Designing a minibinder against a Rickettsia transposase

The starting design is an 85-residue minibinder whose three helices lie against the N-terminal region of its target, a Rickettsia protein annotated as a transposase and inactivated derivative. Every structure and binding outcome here is computed, and none has been measured.

Target sequence, possibly a single domain of the protein: MIDCIIYRLLYYTLTKIEQADRIKLEDLLSTKLNPEIGTRLMRSLAQHWQQEGKELGVLEGLQVGEAKGIQIGEAKGKAEERVEIAKEMLSQGCNISLISSVTGLDEAFISSLE

Starting binder sequence: SSEEMAESMMSGFLDIFVELPLKNKRKMLKGAKEQAVIEVKLMKAAGMSKKFTNKTKSAMQGFIKNMKKIVKAAEAEAAATGDDQ

The two are predicted to dock like this:
Amino acid sequence: MIDCIIYRLLYYTLTKIEQADRIKLEDLLSTKLNPEIGTRLMRSLAQHWQQEGKELGVLEGLQVGEAKGIQIGEAKGKAEERVEIAKEMLSQGCNISLISSVTGLDEAFISSLE
Amino acid sequence: SSEEMAESMMSGFLDIFVELPLKNKRKMLKGAKEQAVIEVKLMKAAGMSKKFTNKTKSAMQGFIKNMKKIVKAAEAEAAATGDDQ
Repeated sequence: MIDCIIYRLLYYTLTKIEQADRIKLEDLLSTKLNPEIGTRLMRSLAQHWQQEGKELGVLEGLQVGEAKGIQIGEAKGKAEERVEIAKEMLSQGCNISLISSVTGLDEAFISSLE
Repeated sequence: SSEEMAESMMSGFLDIFVELPLKNKRKMLKGAKEQAVIEVKLMKAAGMSKKFTNKTKSAMQGFIKNMKKIVKAAEAEAAATGDDQ
């Protein structure tokens, strides 16, 4: 329980490291921490920084005048995410009415997914 | 041994922290202080006991105190060499 709180503290603290200095971090995490914890931290940090890079890339594209293409791609991506969420909820046995209210998808469409 | 795991993680982290550039140390110390405040609020909102919350807060404060010592040592070294940029 306390270990979960400390893990979160360390994780968020590590997210402050500048990108240029991240190369040494993999070695340090693997040698200075319990291997399971070090691997988990590095995996979580990599996902965080990958997502940060995607968001910065979208913002830069909007600033240089490519906004229409990015907006269309984002709208399509969001629709696909809602469908994947609906499929996962169906596999868990969730009620179709509940799935519709969560995803915003039509109930008839959700039924067609199985 | 949740307490043992927490102490191990904090100790290992400080060994890592010593080796990082001063610019990162400063940002990370600020982030740790901010996150510790958030963690106290989360423990209270989750209904954790006063005893548990105070024990965990004290552990985080001790950890941050050690980070501060490392930052101060790094700042003193940088001032002596003029490499604060």

The binder's first helix runs along target Ile2, Asp3, Ile6 and Leu10 and also meets Leu28, Lys32, Leu33 and Ile37. Its second helix stretches from target Glu18 and Asp21 back to Arg8 and Ile5, and its third covers target Met1, Ile2, Ile5 and Leu9. Each round makes swaps in the baseline, the best design so far, and is compared with it.

Round 1. Do alanine in place of binder Gly31 and valine in place of binder Ala59 leave affinity intact?

Prediction: affinity actually increases, and both swaps enter the baseline. Gly31 only grazes target Thr13 and Lys16, whereas alanine rests against Lys16. Valine likewise turns a marginal touch on target Ile2 into steady contact. Each adds a little nonpolar bulk, plausibly filling a gap, though their shares of the gain cannot be separated.

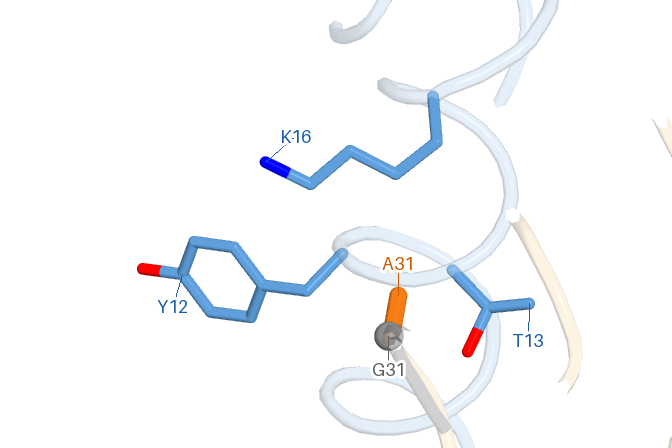
Alanine in place of binder Gly31 near target Tyr12, Thr13 and Lys16, with the old side chain gray, the new one orange and target residues blue. Here and below, any dashes link polar atoms that lie close in one sampled model; the text follows the consensus of the predictions, so the two can differ.

Round 2. How do alanine in place of binder Leu20 and valine in place of binder Ala36 alter recognition of the target?

Prediction: recognition worsens, so the baseline stands. Leu20, in the loop after the first helix, leans on target Ile17, while alanine makes no steady contact. Binder Met28 also loses target Leu14. Position 36 only skims target Leu9 with either residue, so the lost hydrophobic contacts are the likelier cause.

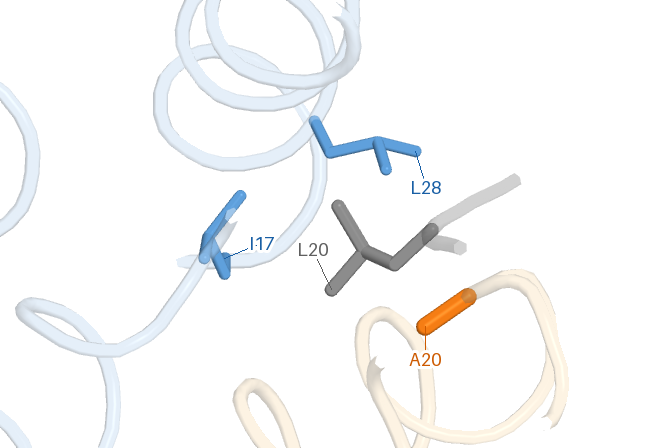
Alanine in place of binder Leu20, with target Ile17 and Leu28.

Round 3. What is the call on arginine in place of binder Ala32 and glycine in place of binder Gln35: keep, cut or indifferent?

Prediction: cut, as binding worsens greatly. In the baseline, Ala32 lies close to target Leu9 and Thr13, and Gln35 lies against target Leu9 and Tyr12. The variant cannot be placed reliably, so its contacts are unknown. Arginine may be too large for the space, and glycine removes a contacting side chain and may loosen the second helix.

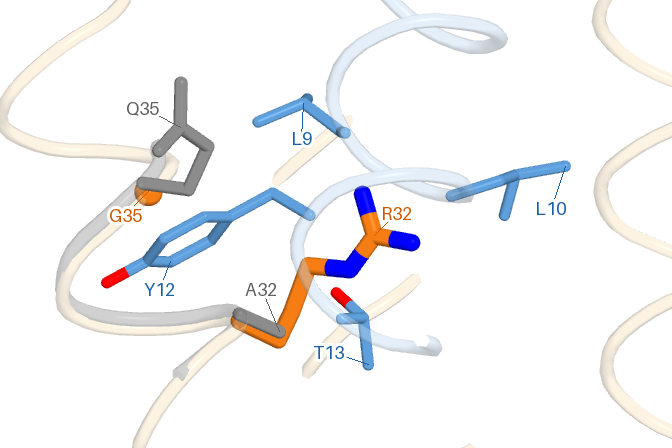
Arginine in place of binder Ala32 and glycine in place of binder Gln35, with target Leu9, Leu10, Tyr12 and Thr13.

Round 4. With leucine in place of binder Ala36 and tyrosine in place of binder Thr56, is binding better or worse than the baseline's?

Prediction: worse, and neither swap stays. Leucine gets no more from target Leu9 than alanine does. Tyrosine keeps threonine's contact with target Ile5 but trades Ile2 for Ile6, which binder Met60 now reaches too. Meanwhile binder Ser2 loses hydrogen bonds to the backbone of target Ile2 and Asp3, and binder Ala6 leaves Ile2. The large ring may displace the target's N-terminus.

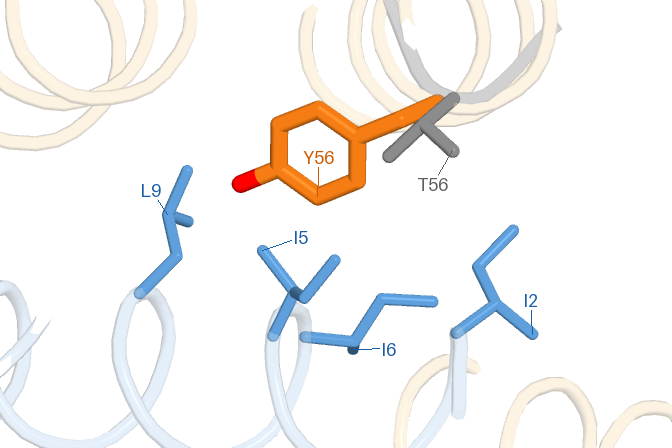
Tyrosine in place of binder Thr56 near target Ile2, Ile5, Ile6 and Leu9, with the old binder overlaid on the new pose.

Round 5. What is the binding outcome of glutamate in place of binder Asp15 and threonine in place of binder Glu39?

Prediction: a reduction, so both are dropped. Position 15 touches target Lys32 with either acid. Glu39, however, lies along target Ile5 and Arg8 and forms a salt bridge with the arginine, while short, neutral threonine just brushes Ile5. Binder Thr56 also loses target Ile2. The missing charge pair probably accounts for much of the decline.

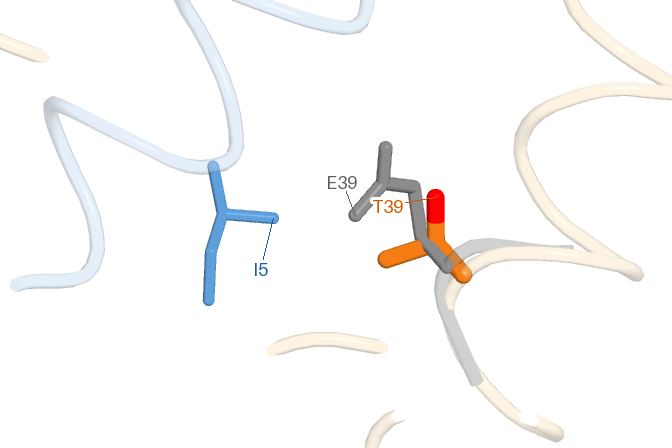
Threonine in place of binder Glu39 near target Ile5, with the old binder overlaid on the new pose.

Round 6. Does serine in place of binder Ala32 leave affinity intact?

Prediction: yes, affinity is about the same, and the baseline keeps alanine. Both residues make only glancing contact with target Leu9 and Thr13. The site seems to have room for a hydroxyl group without rewarding it.

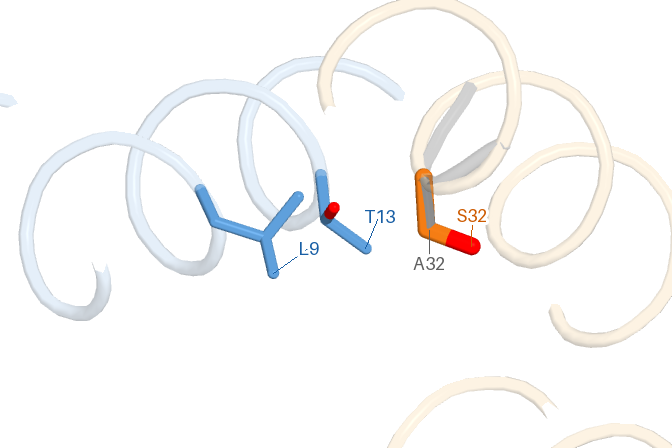
Serine in place of binder Ala32 near target Leu9 and Thr13, with the old binder overlaid on the new pose.

Round 7. How is recognition affected by arginine in place of binder Met28 and tyrosine in place of binder Phe52?

Prediction: recognition worsens sharply, and the pair is discarded. Met28 spans target Thr13, Leu14 and Ile17. Arginine retains only Thr13, adding a hydrogen bond to its backbone. Tyrosine stays against target Met1 and Ile5 but exchanges nonpolar contact with Ile2 for a hydrogen bond to its backbone. Elsewhere, binder Pro21, Asn24 and Ala31 lose contacts with target Asp21, Glu18 and Lys16, respectively. The new hydrogen bonds appear to be poor compensation for hydrophobic packing.

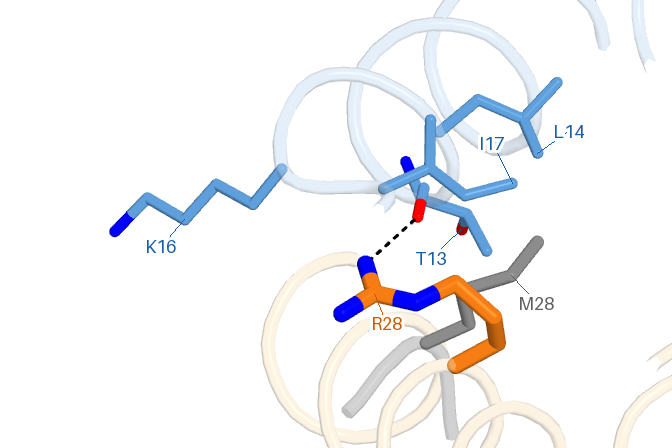
Arginine in place of binder Met28, with target Thr13, Leu14, Lys16 and Ile17.

Round 8. Keep, cut or indifferent: what of glutamate in place of binder Leu20 and arginine in place of binder Gln35?

Prediction: cut, because binding worsens. The new side chains preserve the old contacts, with target Ile17 at position 20 and target Leu9 and Tyr12 at position 35. But the glutamate sits near target Asp21 and the arginine near target Arg8, so either may be repelled by a like charge. Binder Met28 again loses target Leu14.

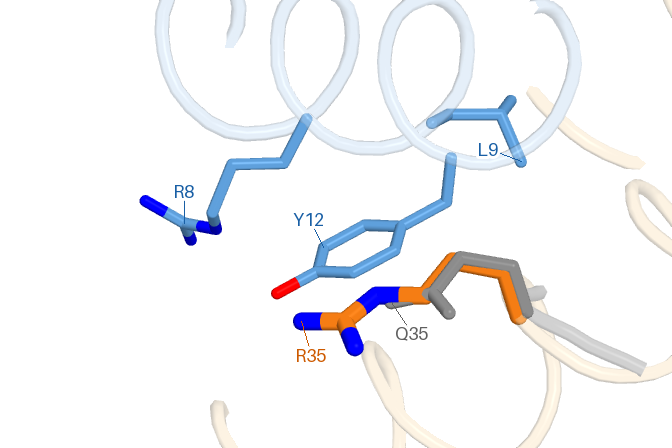
Arginine in place of binder Gln35, with target Arg8, Leu9 and Tyr12.

Round 9. Does serine in place of binder Asn24 leave binding better or worse?

Prediction: better, and Ser24 joins the baseline. At the start of the second helix, asparagine touches target Ile17 and hydrogen-bonds to target Asp21 and the backbone of Glu18. Serine keeps those hydrogen bonds but gives up the Ile17 contact. The contacts alone do not explain the gain, though a smaller donor may fit this corner more easily.

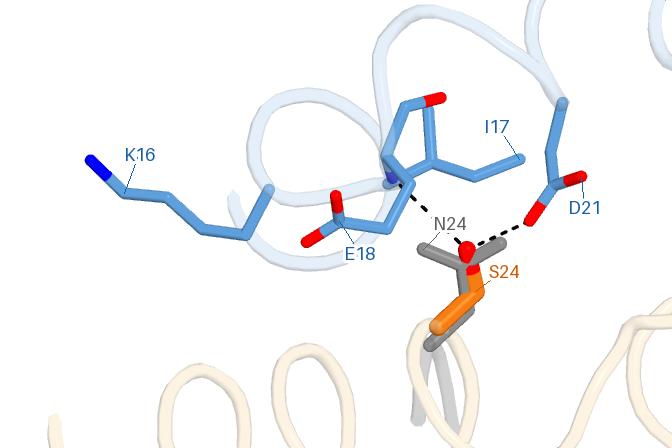
Serine in place of binder Asn24, with target Lys16, Ile17, Glu18 and Asp21.

Round 10. What happens to binding with phenylalanine in place of binder Leu20 and tyrosine in place of binder Val59?

Prediction: a reduction, leaving the baseline as it is. Phenylalanine extends leucine's reach from target Ile17 to Asp21 and Leu25, and tyrosine meets target Ile2 as valine does. Yet binder Lys23 loses a salt bridge to target Glu18, and binder Met28 loses target Leu14. Either ring may gain its place at the expense of other contacts.

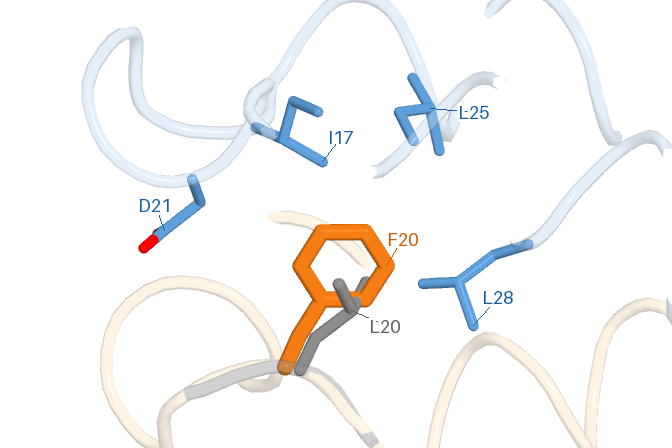
Phenylalanine in place of binder Leu20, with target Ile17, Asp21, Leu25 and Leu28.

Round 11. Is affinity preserved with glutamate in place of binder Asp15 and serine in place of binder Pro21?

Prediction: affinity rises, and both swaps are carried forward. This time the longer acid forms a salt bridge with target Lys32, which aspartate merely touches. In the loop, proline rests against target Asp21 but cannot donate a hydrogen bond, whereas serine bonds to it through both backbone and side chain. Binder Glu19 gains a backbone hydrogen bond to target Lys24, binder Leu20 reaches target Asp21, and binder Met28 reaches target Lys16. The loop seems to settle more closely, although neither swap is tested alone.

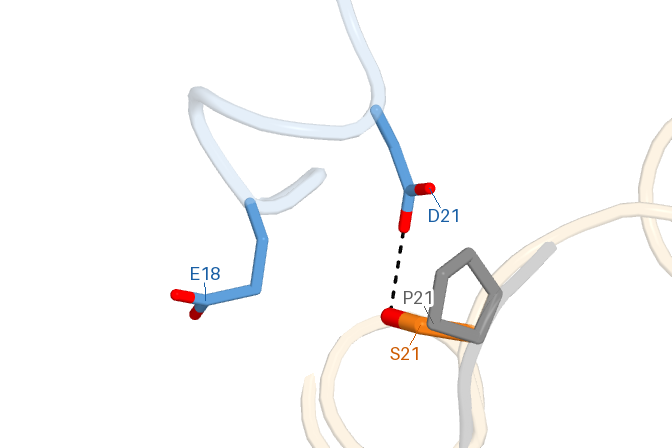
Serine in place of binder Pro21 near target Glu18 and Asp21, with the old binder overlaid on the new pose.

Round 12. How do alanine in place of binder Lys23 and glycine in place of binder Ala32 change recognition?

Prediction: recognition is essentially unchanged, and the swaps are not adopted. Alanine still touches target Glu18 but lacks lysine's salt bridge. Glycine, like Ala32, only skirts target Leu9 and Thr13, and binder Met28 lets go of target Lys16. The bridge may be dispensable because binder Lys27 also pairs with Glu18.

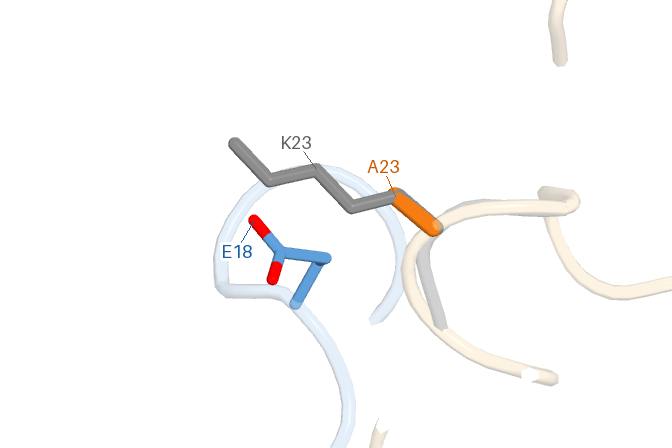
Alanine in place of binder Lys23 near target Glu18, with the old binder overlaid on the new pose.

Round 13. For alanine in place of binder Glu3 and lysine in place of binder Glu15, is the call keep, cut or indifferent?

Prediction: indifferent, since binding is flat and the baseline holds. Position 3 hardly meets target Ile2 in either form. Lys15 remains against target Lys32 but cannot form glutamate's salt bridge. Tolerance of this charge reversal suggests that the bridge matters little, and that Ser21 may supply more of the gain in round 11.

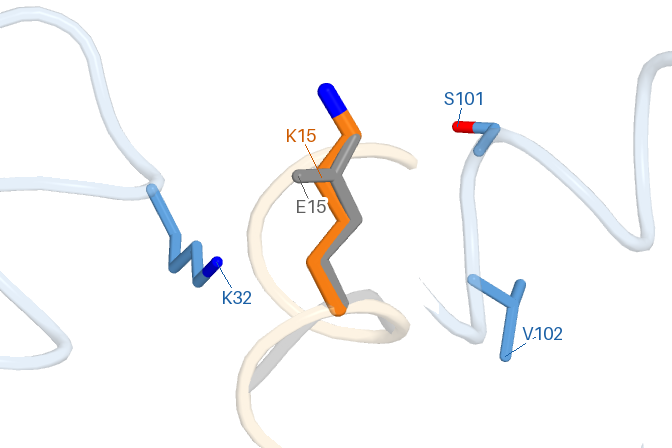
Lysine in place of binder Glu15 near target Lys32, Ser101 and Val102, with the old binder overlaid on the new pose.

Round 14. Is binding better or worse with tyrosine in place of binder Gly12?

Prediction: far worse, so glycine stays. In the first helix, Gly12 has only faint contact with target Lys32 and Leu33. Tyrosine presses against Leu33, but binder Met5 and Met9 both lose target Ile37, and binder Ala6 loses target Ile2. The ring probably wedges the helices apart where glycine lets them approach.

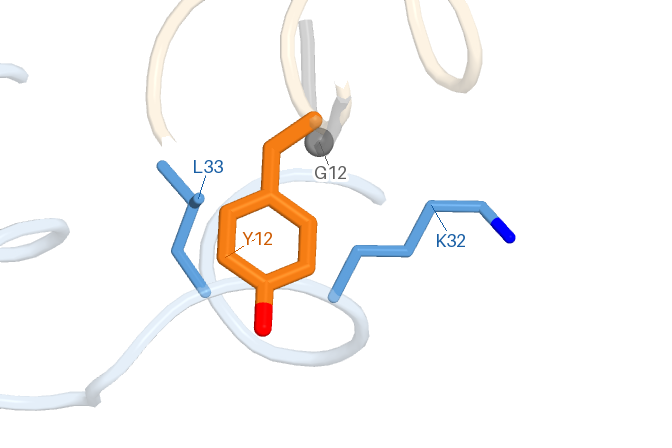
Tyrosine in place of binder Gly12, with target Lys32 and Leu33.

Round 15. What does leucine in place of binder Val59 do to binding?

Prediction: no meaningful shift, and valine is retained. Leucine has a looser hold on target Ile2, and binder Thr56 slips off that residue too. These losses do not show in the outcome, so the exact fit here seems forgiving.

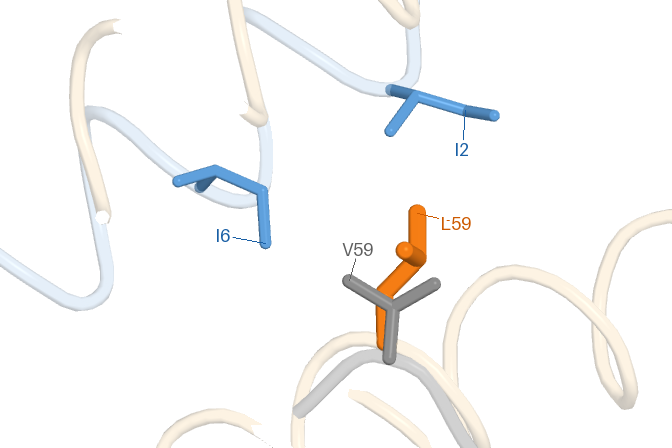
Leucine in place of binder Val59, with target Ile2 and Ile6.

Round 16. Does affinity hold with methionine in place of binder Ala6 and aspartate in place of binder Glu39?

Prediction: no, affinity drops, and both are set aside. Methionine meets target Ile2, Asp3 and Ile6 as alanine does, and binder Val59 gains Ile6. However, binder Ser2 loses its hydrogen bonds to the backbone of target Met1, Ile2 and Asp3. Aspartate keeps the target Ile5 contact and Arg8 salt bridge but no longer lies along the arginine. Crowding at position 6, shorter reach at 39, or both could be responsible.

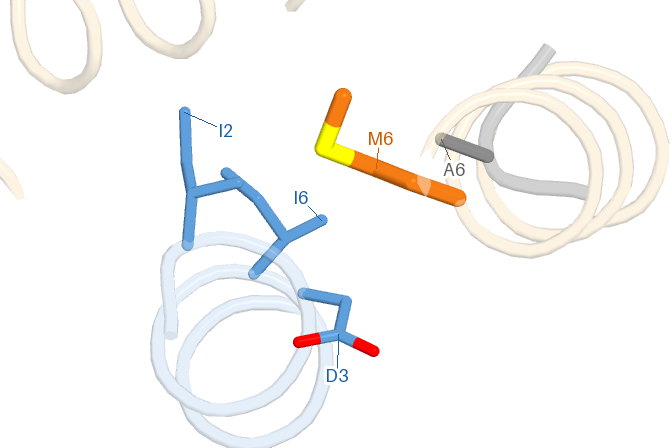
Methionine in place of binder Ala6, with target Ile2, Asp3 and Ile6.

Round 17. How does recognition respond to lysine in place of binder Phe13 and tryptophan in place of binder Phe52?

Prediction: it worsens greatly, and neither swap is kept. Phe13 covers target Leu10, Thr13 and Leu14. Lysine gives up Leu14 and hydrogen-bonds to Thr13 and the backbone of target Leu9, bringing a charge into a mostly nonpolar patch. Tryptophan preserves contact with target Met1, Ile2 and Ile5, and binder Ala31 gains target Thr13, but binder Ser2 again loses its bonds to the target's backbone. Both the charge and the larger ring may contribute.

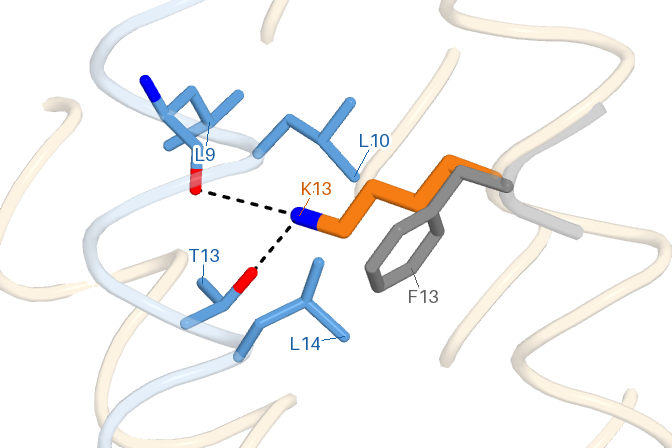
Lysine in place of binder Phe13, with target Leu9, Leu10, Thr13 and Leu14.

The best design overall comes from round 11 and adds Glu15, Ser21, Ser24, Ala31 and Val59 to the starting binder. It is predicted to bind far better than the start, with a confidently modelled interface.

Final binder sequence: SSEEMAESMMSGFLEIFVELSLKSKRKMLKAAKEQAVIEVKLMKAAGMSKKFTNKTKSVMQGFIKNMKKIVKAAEAEAAATGDDQ

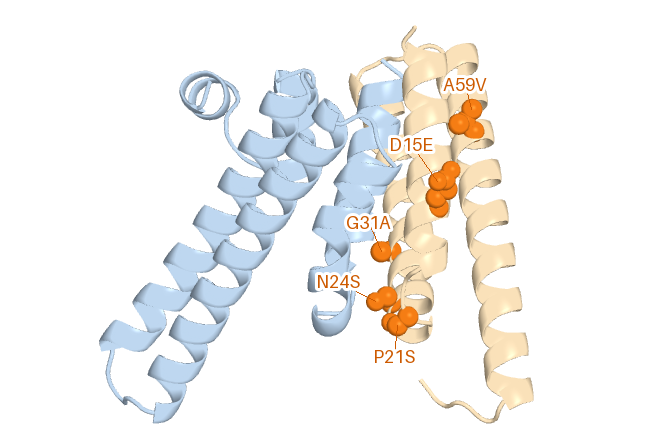
The whole final complex, with the target pale blue, the binder pale orange and side chains that differ from the start as orange spheres.

The predictions favor a hydrophobic centre, with binder Phe13 and Met28 around target Thr13 and Leu14, Leu20 on target Ile17, and Phe52 over target Met1, Ile2 and Ile5. Binder Met5, Met9, Ile16, Met60 and Phe63 extend this surface, though no round tests them. Modest nonpolar additions, alanine at binder position 31 and valine at 59, help as a pair.

Around that centre, they favor small hydrogen-bond donors: binder Ser21 and Ser24 beside target Asp21, and binder Ser2 at the target's N-terminal backbone. Binder position 39 seems best served by glutamate reaching target Arg8, and position 35 by neutral glutamine. The salt bridges from binder positions 15 and 23 look optional.

The clearest thing to avoid is bulk at binder Gly12. Evidence from paired swaps also argues for keeping binder positions 6, 32 and 56 small, and against larger rings at 52, charges in the hydrophobic centre, and like charges beside target Arg8 or Asp21. In these predictions, a new contact tends not to pay when it disturbs those already in place.